Antibody mutations against a DUF6431 domain-containing protein

The antibody Fv covers a surface of the DUF6431 domain-containing protein made mostly of two cysteine-bearing loops, where exposed backbone lies among charged and hydrophobic side chains. All structures and binding outcomes here are computed, not measured.

Target sequence: MIVSNKYTKIERNGMYYIIPSSAPECPHCGGAMTVRDSKRRKLILSDGTVQMFVLRRYKCKICGRIHLHLPDIMLPHKHYAREAIIETVRGERNCSAEQSTIYRWNREKMQLECQVLQMEKEAEKESRTEGEPGCRCAGN

Starting antibody: VH: QITLKESGPTLVKPTQTLTLTCTFSGFSLNTAGVSLSWIRQPPGKALEWLALISSKDIKYNNPSLKSRLTVTKDTSKNQVVLTMTNMDPVDTATYYCARDDGETNESYWGQGTLVTVSS VL: DIQMTQSPSSLSTSVGDRVTITCRASQGDDNDLAWYQQKPGKAPKLLIYEASNLQSGVASRFSGSGSGTDFTFTISSLQPEDVATYFCQQYLGGVLTFGQGTKLEIK

Folding the sequences together gives this model.
């Protein structure tokens, strides 16, 4: 999975297409990658509005591993927008999600905030070498 | 001006270990999309891929040669080294190193070096 | 194990003729196939990448087509300098496989 803030969002036929500015490099081996296919993924806003996204999957020309290109407005394995989740766990916004879902997010608050920091660091790679305290998230 | 050159012994006895060095210039192996391969060609026969090292140091060996192959790189010296153990007369071939760039789709090969395996 | 079967193994034809060489892969995935030209005593030269894309600086008489497991390389009008051995090559899952080659000669 590759998280990026360098893409164009295009709306067509009621769906949002995420087109990266350039093909990303393979995070495993560094090989060049080509578009393999696309995957539809829903994004739920804090007010319950559902947006449908079309995301690219890339295949590495060398190792053959397949990676999903994920825009920075999404979290891995979450259907709610990153901002909706994070603002909810920080108490900054009310969300239309079910109470059991909000309870689960609150229980995961430290992990979610650490994940967002890691995603922001990866999205800014090569533009920054120093300057922020590192988050030490366990790989578990 | 990308260049690659293979160097090492031209005659090896059966059972000995072959060590070949690819010395290159005009590019970095750390560049995204770049990889370096070793390929051989027995006289009058098809090309056979041996090994590859990626820009992130991921290594792939031809499975038919199992653990006979080791590839290492020294980016500071612009070199990649192939080691092949337990040489046999059937391993007599011209050995090439080649640089591929999947971003530009360019492919550059060394001139090759003939290695003869004979007693 | 990926196997590449190239056909024909040799071909003799006349200047100006159309040349067709085929390559069949035992497993197909994407159009990740290349065609190389090798002249005697020289290293191979890449002509076609990703099945159909002409490499920069390669003459337009060369072309490639196909997908899945069946690929075709074509020279629209054979020239004297095209005498060589031609190889197909595929990447799949970190493994590089070459076809056995097609030796092209002029009558």
């Amino acid at each position: 999975m590759i998280v990026s803030n360098k893409y164009t969002k295009i709306e067509r036929n009621g769906m949002y297409y995420i087109i990266p500015s350039s093909a990303p490099e393979c995070p495993h081996c560094g090989g060049a990658m080509t578009v393999r296919d696309s995957k539809r993924r829903k994004l739920i806003l804090s007010d319950g509005t559902v947006q449908m996204f079309v995301l690219r999957r890339y295949k590495c020309k060398i190792c053959g591993r397949i990676h999903l290109h994920l825009p920075d407005i999404m979290l891995p394995h979450k259907h709610y927008a990153r901002e909706a989740i994070i603002e909810t766990v920080r108490g900054e916004r009310n969300c239309s999600a079910e109470q059991s879902t909000i309870y689960r997010w609150n229980r995961e608050k430290m992990q979610l905030e650490c994940q967002v920091l890691q995603m922001e660091k990866e999205a800014e790679k090569e533009s920054r070498t120093e300057g922020e305290p590192g988050c030490r998230c366990a790989g578990n | 001006q990308i260049t690659l050159k293979e160097s090492g012994p031209t005659l090896v006895k059966p059972t000995q270990t072959l060590t070949l060095t690819c010395t290159f210039s005009g590019f970095s192996l750390n560049t995204a999309g770049v990889s370096l391969s070793w390929i051989r060609q027995p006289p009058g026969k098809a090309l056979e891929w041996l090994a590859l090292i990626s820009s992130k140091d991921i290594k792939y060996n031809n499975p038919s040669l199992k653990s006979r192959l080791t590839v290492t790189k020294d980016t500071s010296k612009n070199q990649v080294v192939l080691t092949m153990t337990n040489m046999d007369p059937v391993d007599t071939a011209t050995y090439y190193c080649a640089r591929d760039d999947g971003e530009t789709n360019e492919s550059y090969w060394g001139q090759g070096t003939l290695v003869t395996v004979s007693s | 194990d990926i196997q590449m079967t190239q056909s024909p193994s040799s071909l003799s034809t006349s200047v100006g003729d159309r040349v067709t060489i085929t390559c069949r892969a035992s497993q197909g995935d994407d159009n990740d196939l290349a065609w190389y030209q090798q002249k005697p005593g020289k290293a191979p030269k890449l002509l076609i990448y990703e099945a159909s894309n002409l490499q920069s600086g390669v003459a337009s008489r060369f072309s490639g087509s196909g997908s899945g497991t069946d690929f075709t390389f074509t020279i629209s009008s054979l020239q004297p300098e095209d005498v060589a051995t031609y190889f197909c090559q595929q990447y799949l899952g970190g493994v590089l496989t070459f076809g056995q080659g097609t030796k092209l000669e002029i009558k």

Numbering is sequential along each chain, not by an antibody scheme. The target loops span Ala23 to Ala32 and Lys61 to Cys63, with Lys59 on an adjoining strand. Each mutant is made from and compared with the template, the best design so far.

1. Heavy-chain I58S with light-chain G93Y is flagged for a predicted affinity loss. In the template, heavy-chain Ile58 rests against target His28 and Cys29, while light-chain Gly93 grazes target Ile62 and Cys63. The mutant cannot be placed reliably, so lost packing and crowding by tyrosine are only possibilities.

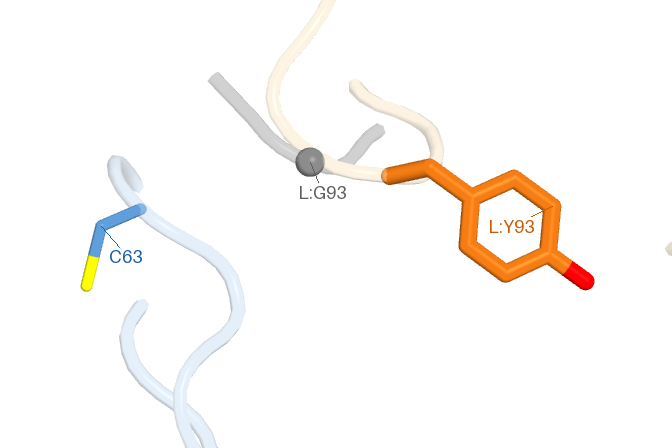
Light-chain G93Y overlaid on the template pose near target Cys63, with the old residue gray, the new orange and the target blue. Only one of the repeated predictions is pictured each time, with dashes for its possible hydrogen bonds; only those that persist from model to model count as bonds in the text.

2. Consider heavy-chain L52R with G102A, which is expected to worsen binding. Heavy-chain Leu52 lies against target Ile62, and the heavy-chain Gly102 backbone hydrogen-bonds to target Lys61. Arginine may suit that hydrophobic contact poorly, but the mutant has no trustworthy pose and neither mutation is isolated.

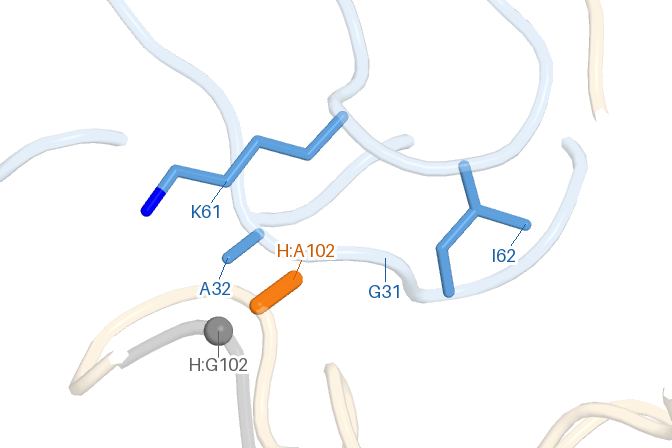
Heavy-chain G102A overlaid on the template pose, with target Gly31, Ala32, Lys61 and Ile62.

3. For heavy-chain L52I with E103D, the computed verdict is destabilizing for binding. The original residues contact target Ile62 and Ala32, respectively. Moving a branch and shortening a side chain could loosen both contacts, though no dependable pose confirms this.

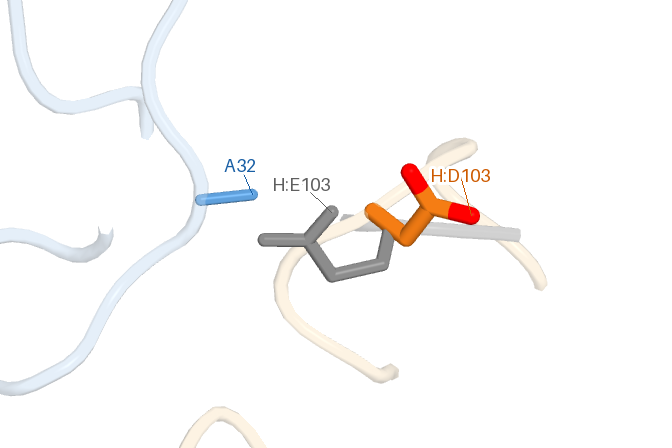
Heavy-chain E103D overlaid on the template pose beside target Ala32.

4. The light-chain D32N mutation helps predicted binding. In CDR-L1, the aspartate only brushes target Lys61, whereas asparagine hydrogen-bonds to its backbone. An amide can donate a hydrogen bond where a carboxylate cannot, which plausibly explains the gain. This mutant becomes the template.

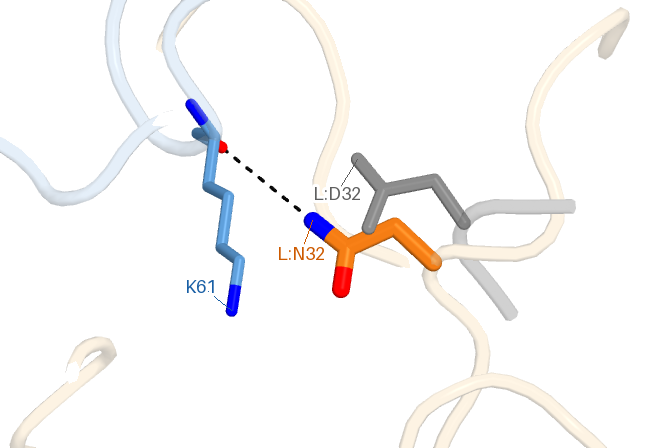
Light-chain D32N beside target Lys61.

5. With heavy-chain G102F, modelled binding weakens. This CDR-H3 position keeps its backbone hydrogen bond to target Lys61, and the ring adds packing against target Lys61 and Ile62. The contacts do not explain the loss; perhaps the loop needs glycine's conformational freedom.

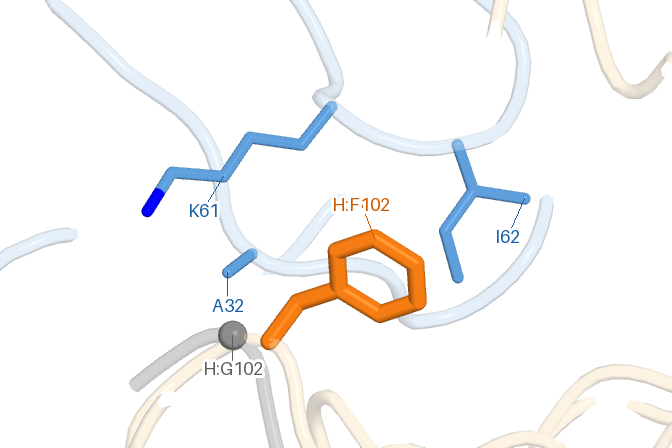
Heavy-chain G102F with target Ala32, Lys61 and Ile62.

6. Heavy-chain S55F is flagged for a large predicted affinity loss. The CDR-H2 serine hydrogen-bonds to the backbone of target Gly30, and the mutant yields no reliable pose. Phenylalanine lacks the hydroxyl and is probably too bulky this close to the target loop.

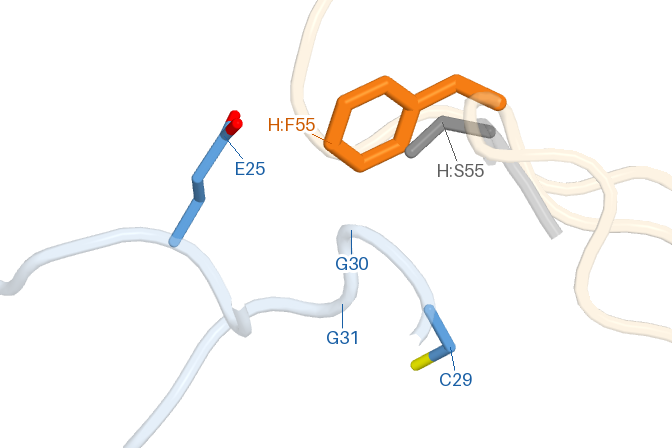
Heavy-chain S55F overlaid on the template pose, with target Glu25, Cys29, Gly30 and Gly31.

7. Consider heavy-chain I58V with light-chain Y91L, which is expected to improve binding. Heavy-chain Val58 retains the packing against target His28 and Cys29, and light-chain Leu91, in CDR-L3, still meets target Ile62. Smaller hydrophobic side chains may fit more comfortably, but the unchanged contacts offer no clear reason, and neither mutation can be credited alone. Both enter the template.

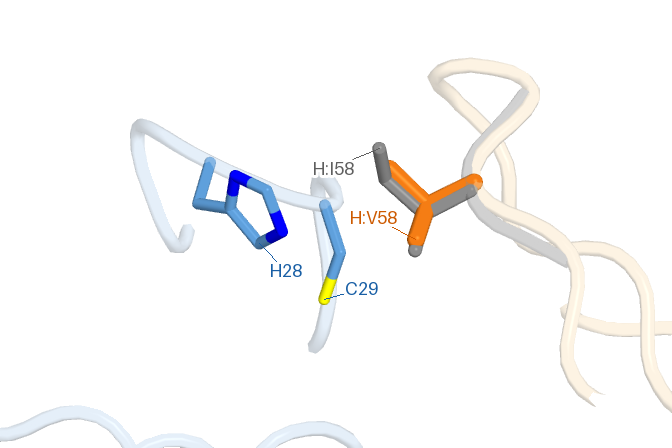
Heavy-chain I58V with target His28 and Cys29.

8. For heavy-chain E103F, the computed verdict is stabilizing for binding. The CDR-H3 glutamate touches target Ala32, while phenylalanine also reaches target Ala23 and Glu25. The ring probably helps by covering more nonpolar surface, and removing a negative charge near target Glu25 may contribute. The mutation is carried forward.

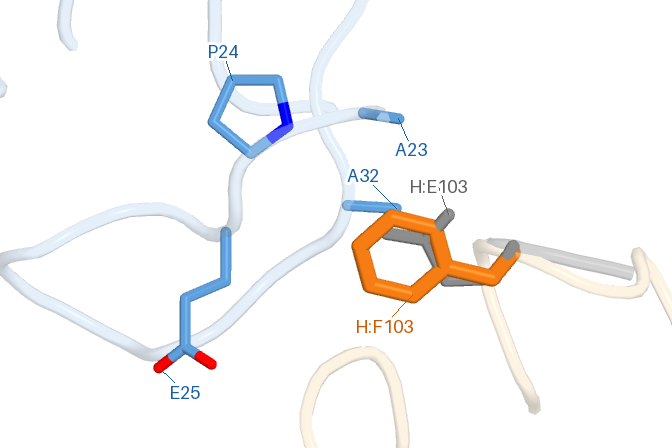
Heavy-chain E103F with target Ala23, Pro24, Glu25 and Ala32.

9. The heavy-chain K56L mutation is neutral for predicted binding. Leucine gives up the CDR-H2 lysine's salt bridge to target Glu25 and its contact with target Pro27. It keeps the backbone hydrogen bond to target Cys29 and the packing against target Cys29 and Gly30. The salt bridge therefore seems dispensable, although the template keeps lysine.

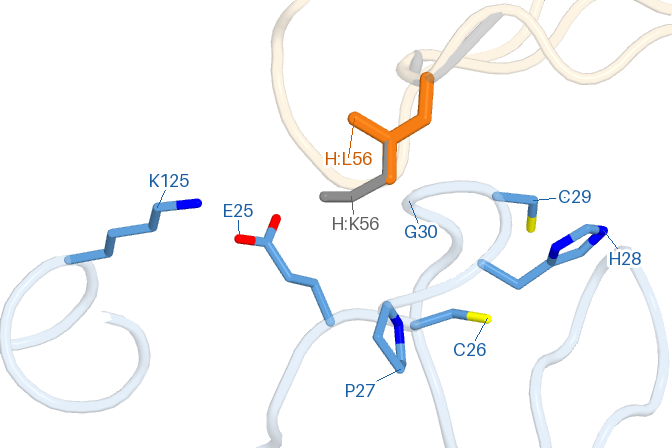
Heavy-chain K56L with target Glu25 through Gly30 and Lys125.

10. With heavy-chain S55D and light-chain G94A, modelled binding weakens sharply. In the current template, heavy-chain Ser55 only skims target Cys29 and Gly30, while light-chain Gly94 hydrogen-bonds backbone to backbone with target Ile62. The mutant cannot be positioned with confidence. Either site may lack room for a larger residue, which would also fit heavy-chain S55F.

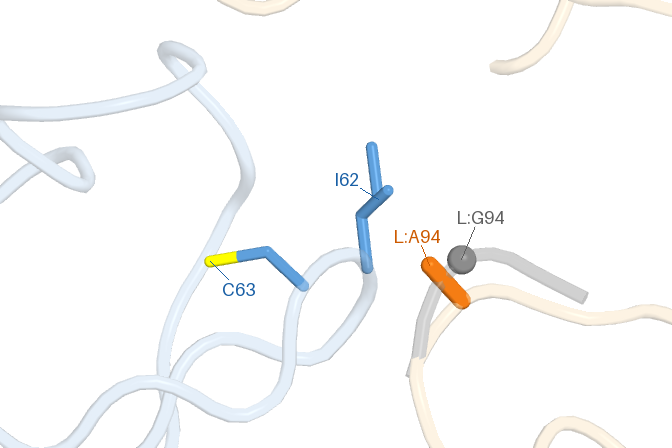
Light-chain G94A overlaid on the template pose, with target Ile62 and Cys63.

11. Heavy-chain D100F is flagged as making little difference to predicted affinity. Neither residue at this CDR-H3 position touches the target consistently, which may be why so large a chemical change is tolerated. Elsewhere, heavy-chain Leu52 regains contact with target Ile62, without evident benefit. The template is unchanged.

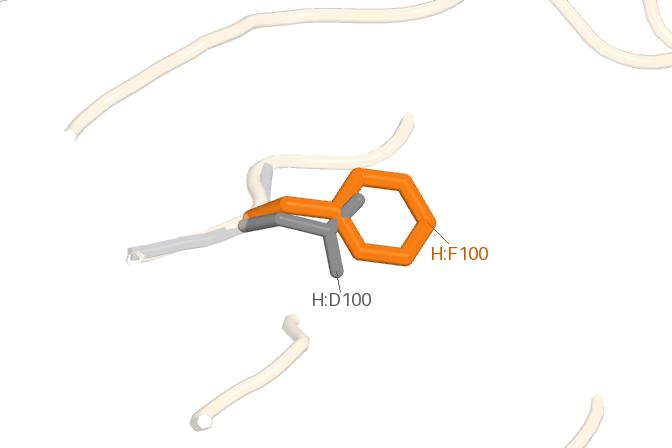
Heavy-chain D100F, with the template overlaid on the mutant pose and no target residue close enough to draw.

12. Consider light-chain L91I, which is expected to leave binding about the same. Both isomers sit against target Ile62, suggesting that this hydrophobic contact is insensitive to where the side chain branches. Leucine stays.

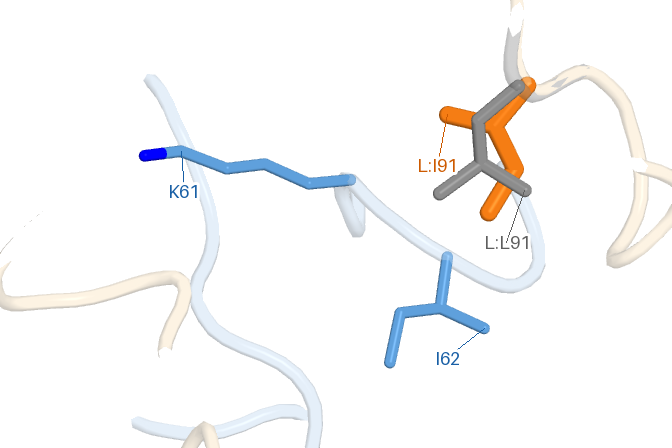
Light-chain L91I with target Lys61 and Ile62.

13. For heavy-chain A32R, the computed verdict is neutral for binding. In CDR-H1, arginine keeps alanine's packing against target Glu25, adds a salt bridge to it and hydrogen-bonds to the target Ala23 backbone. Heavy-chain Phe103 also gains contact with target Pro24. The cost of desolvating and ordering arginine may cancel these additions, and the template keeps alanine.

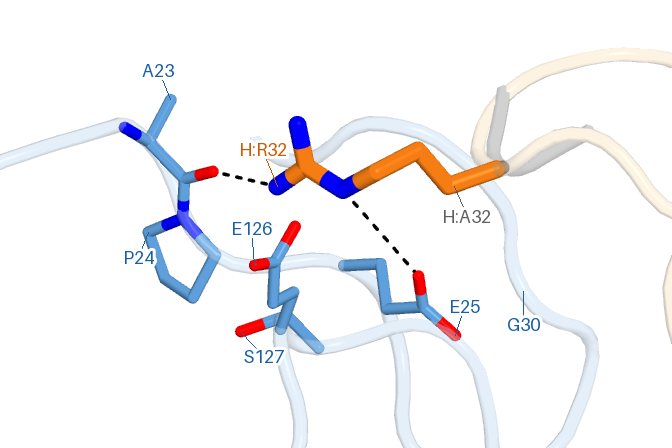
Heavy-chain A32R with target Ala23, Pro24, Glu25 and Gly30.

14. The heavy-chain K56E mutation greatly hurts predicted binding. Lysine's salt bridge, packing and backbone hydrogen bond all disappear, and the antibody adopts a different pose in which glutamate has no lasting target contact. Since leucine is tolerated here, repulsion from target Glu25 is a likelier cause than simple loss of positive charge.

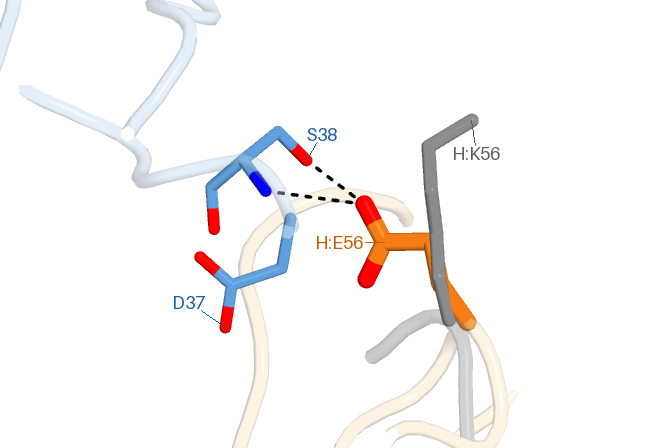
Heavy-chain K56E, with the template overlaid on the mutant pose, near target Asp37 and Ser38.

15. With light-chain L91V, modelled binding holds steady. Valine still reaches target Ile62, while heavy-chain Leu52 regains contact with that residue and heavy-chain Asn105 hydrogen-bonds to target Lys61. A shorter aliphatic side chain apparently suffices, but offers no clear advantage, so leucine remains.

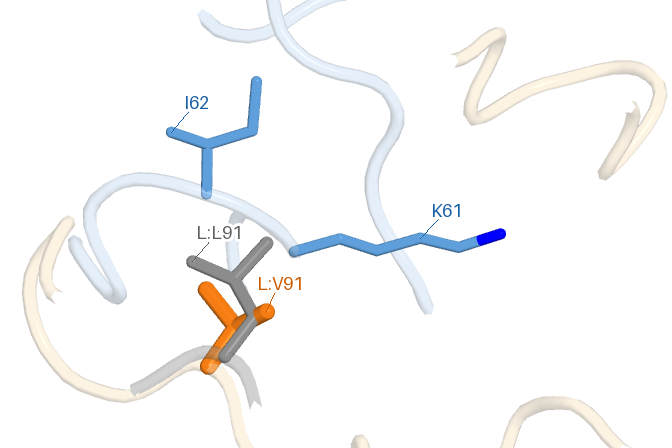
Light-chain L91V with target Lys61 and Ile62.

16. Heavy-chain N105E with light-chain G93W is flagged for a large predicted affinity loss. Heavy-chain Asn105 lightly touches target Lys61, but glutamate makes no persistent contact despite its complementary charge. Light-chain Trp93, like glycine, merely grazes target Ile62 and Cys63, and also brushes target Gly64. Heavy-chain Leu52 again meets target Ile62. These modest shifts explain neither the size of the loss nor which mutation causes it.

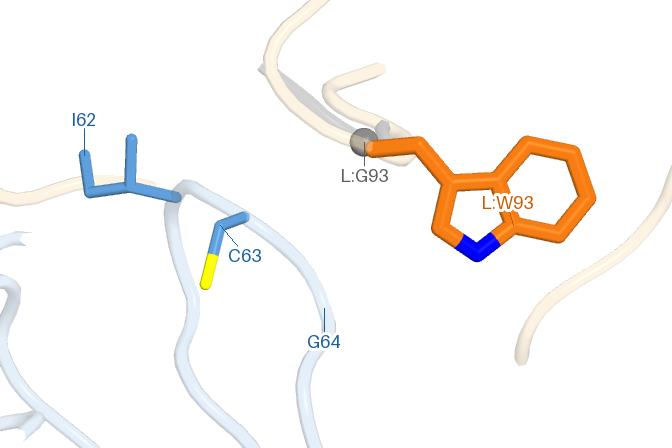
Light-chain G93W with target Ile62, Cys63 and Gly64.

The best design overall is mutant 8, which carries heavy-chain I58V and E103F with light-chain D32N and Y91L. Its predicted binding is far better than that of the starting antibody, and its interface is modelled with moderate confidence.

Final antibody: VH: QITLKESGPTLVKPTQTLTLTCTFSGFSLNTAGVSLSWIRQPPGKALEWLALISSKDVKYNNPSLKSRLTVTKDTSKNQVVLTMTNMDPVDTATYYCARDDGFTNESYWGQGTLVTVSS VL: DIQMTQSPSSLSTSVGDRVTITCRASQGDDNNLAWYQQKPGKAPKLLIYEASNLQSGVASRFSGSGSGTDFTFTISSLQPEDVATYFCQQLLGGVLTFGQGTKLEIK

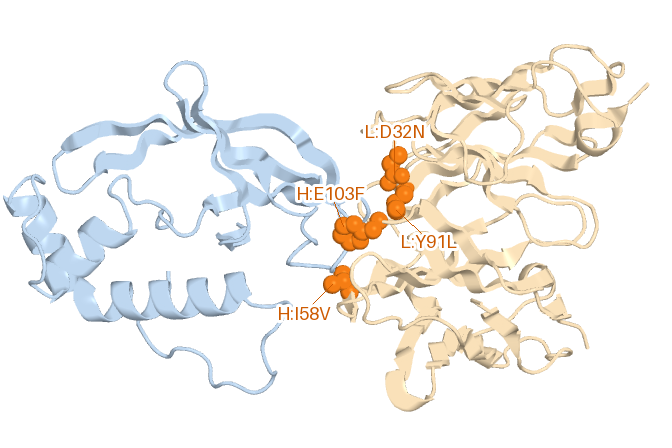
The final complex, with the target pale blue, the antibody pale orange and side chains that differ from the start as orange spheres.

Along the first target loop, the predictions favor backbone hydrogen bonds flanked by nonpolar packing. Heavy-chain Gly33, Ser54 and Lys56 bond to the backbone of target Cys29 or Gly30. Heavy-chain Phe103 supplies a ring over target Ala23, Glu25 and Ala32, and heavy-chain Val58 a compact hydrophobic group beside target His28. Heavy-chain position 56 accepts lysine or leucine.

Along the second loop, they favor an amide at light-chain position 32 for the target Lys61 backbone, and leucine, isoleucine or valine at light-chain position 91 for target Ile62. The best design also keeps acidic light-chain Asp30 and Glu50 opposite target Lys59 and Lys61, and heavy-chain Tyr60 against target Cys63, although no mutant tests these.

The predictions argue against glutamate at heavy-chain position 56 and phenylalanine in place of heavy-chain Ser55 or Gly102. They also favor retaining heavy-chain Leu52 and Asn105 and light-chain Gly93 and Gly94, though that evidence comes only from paired mutations.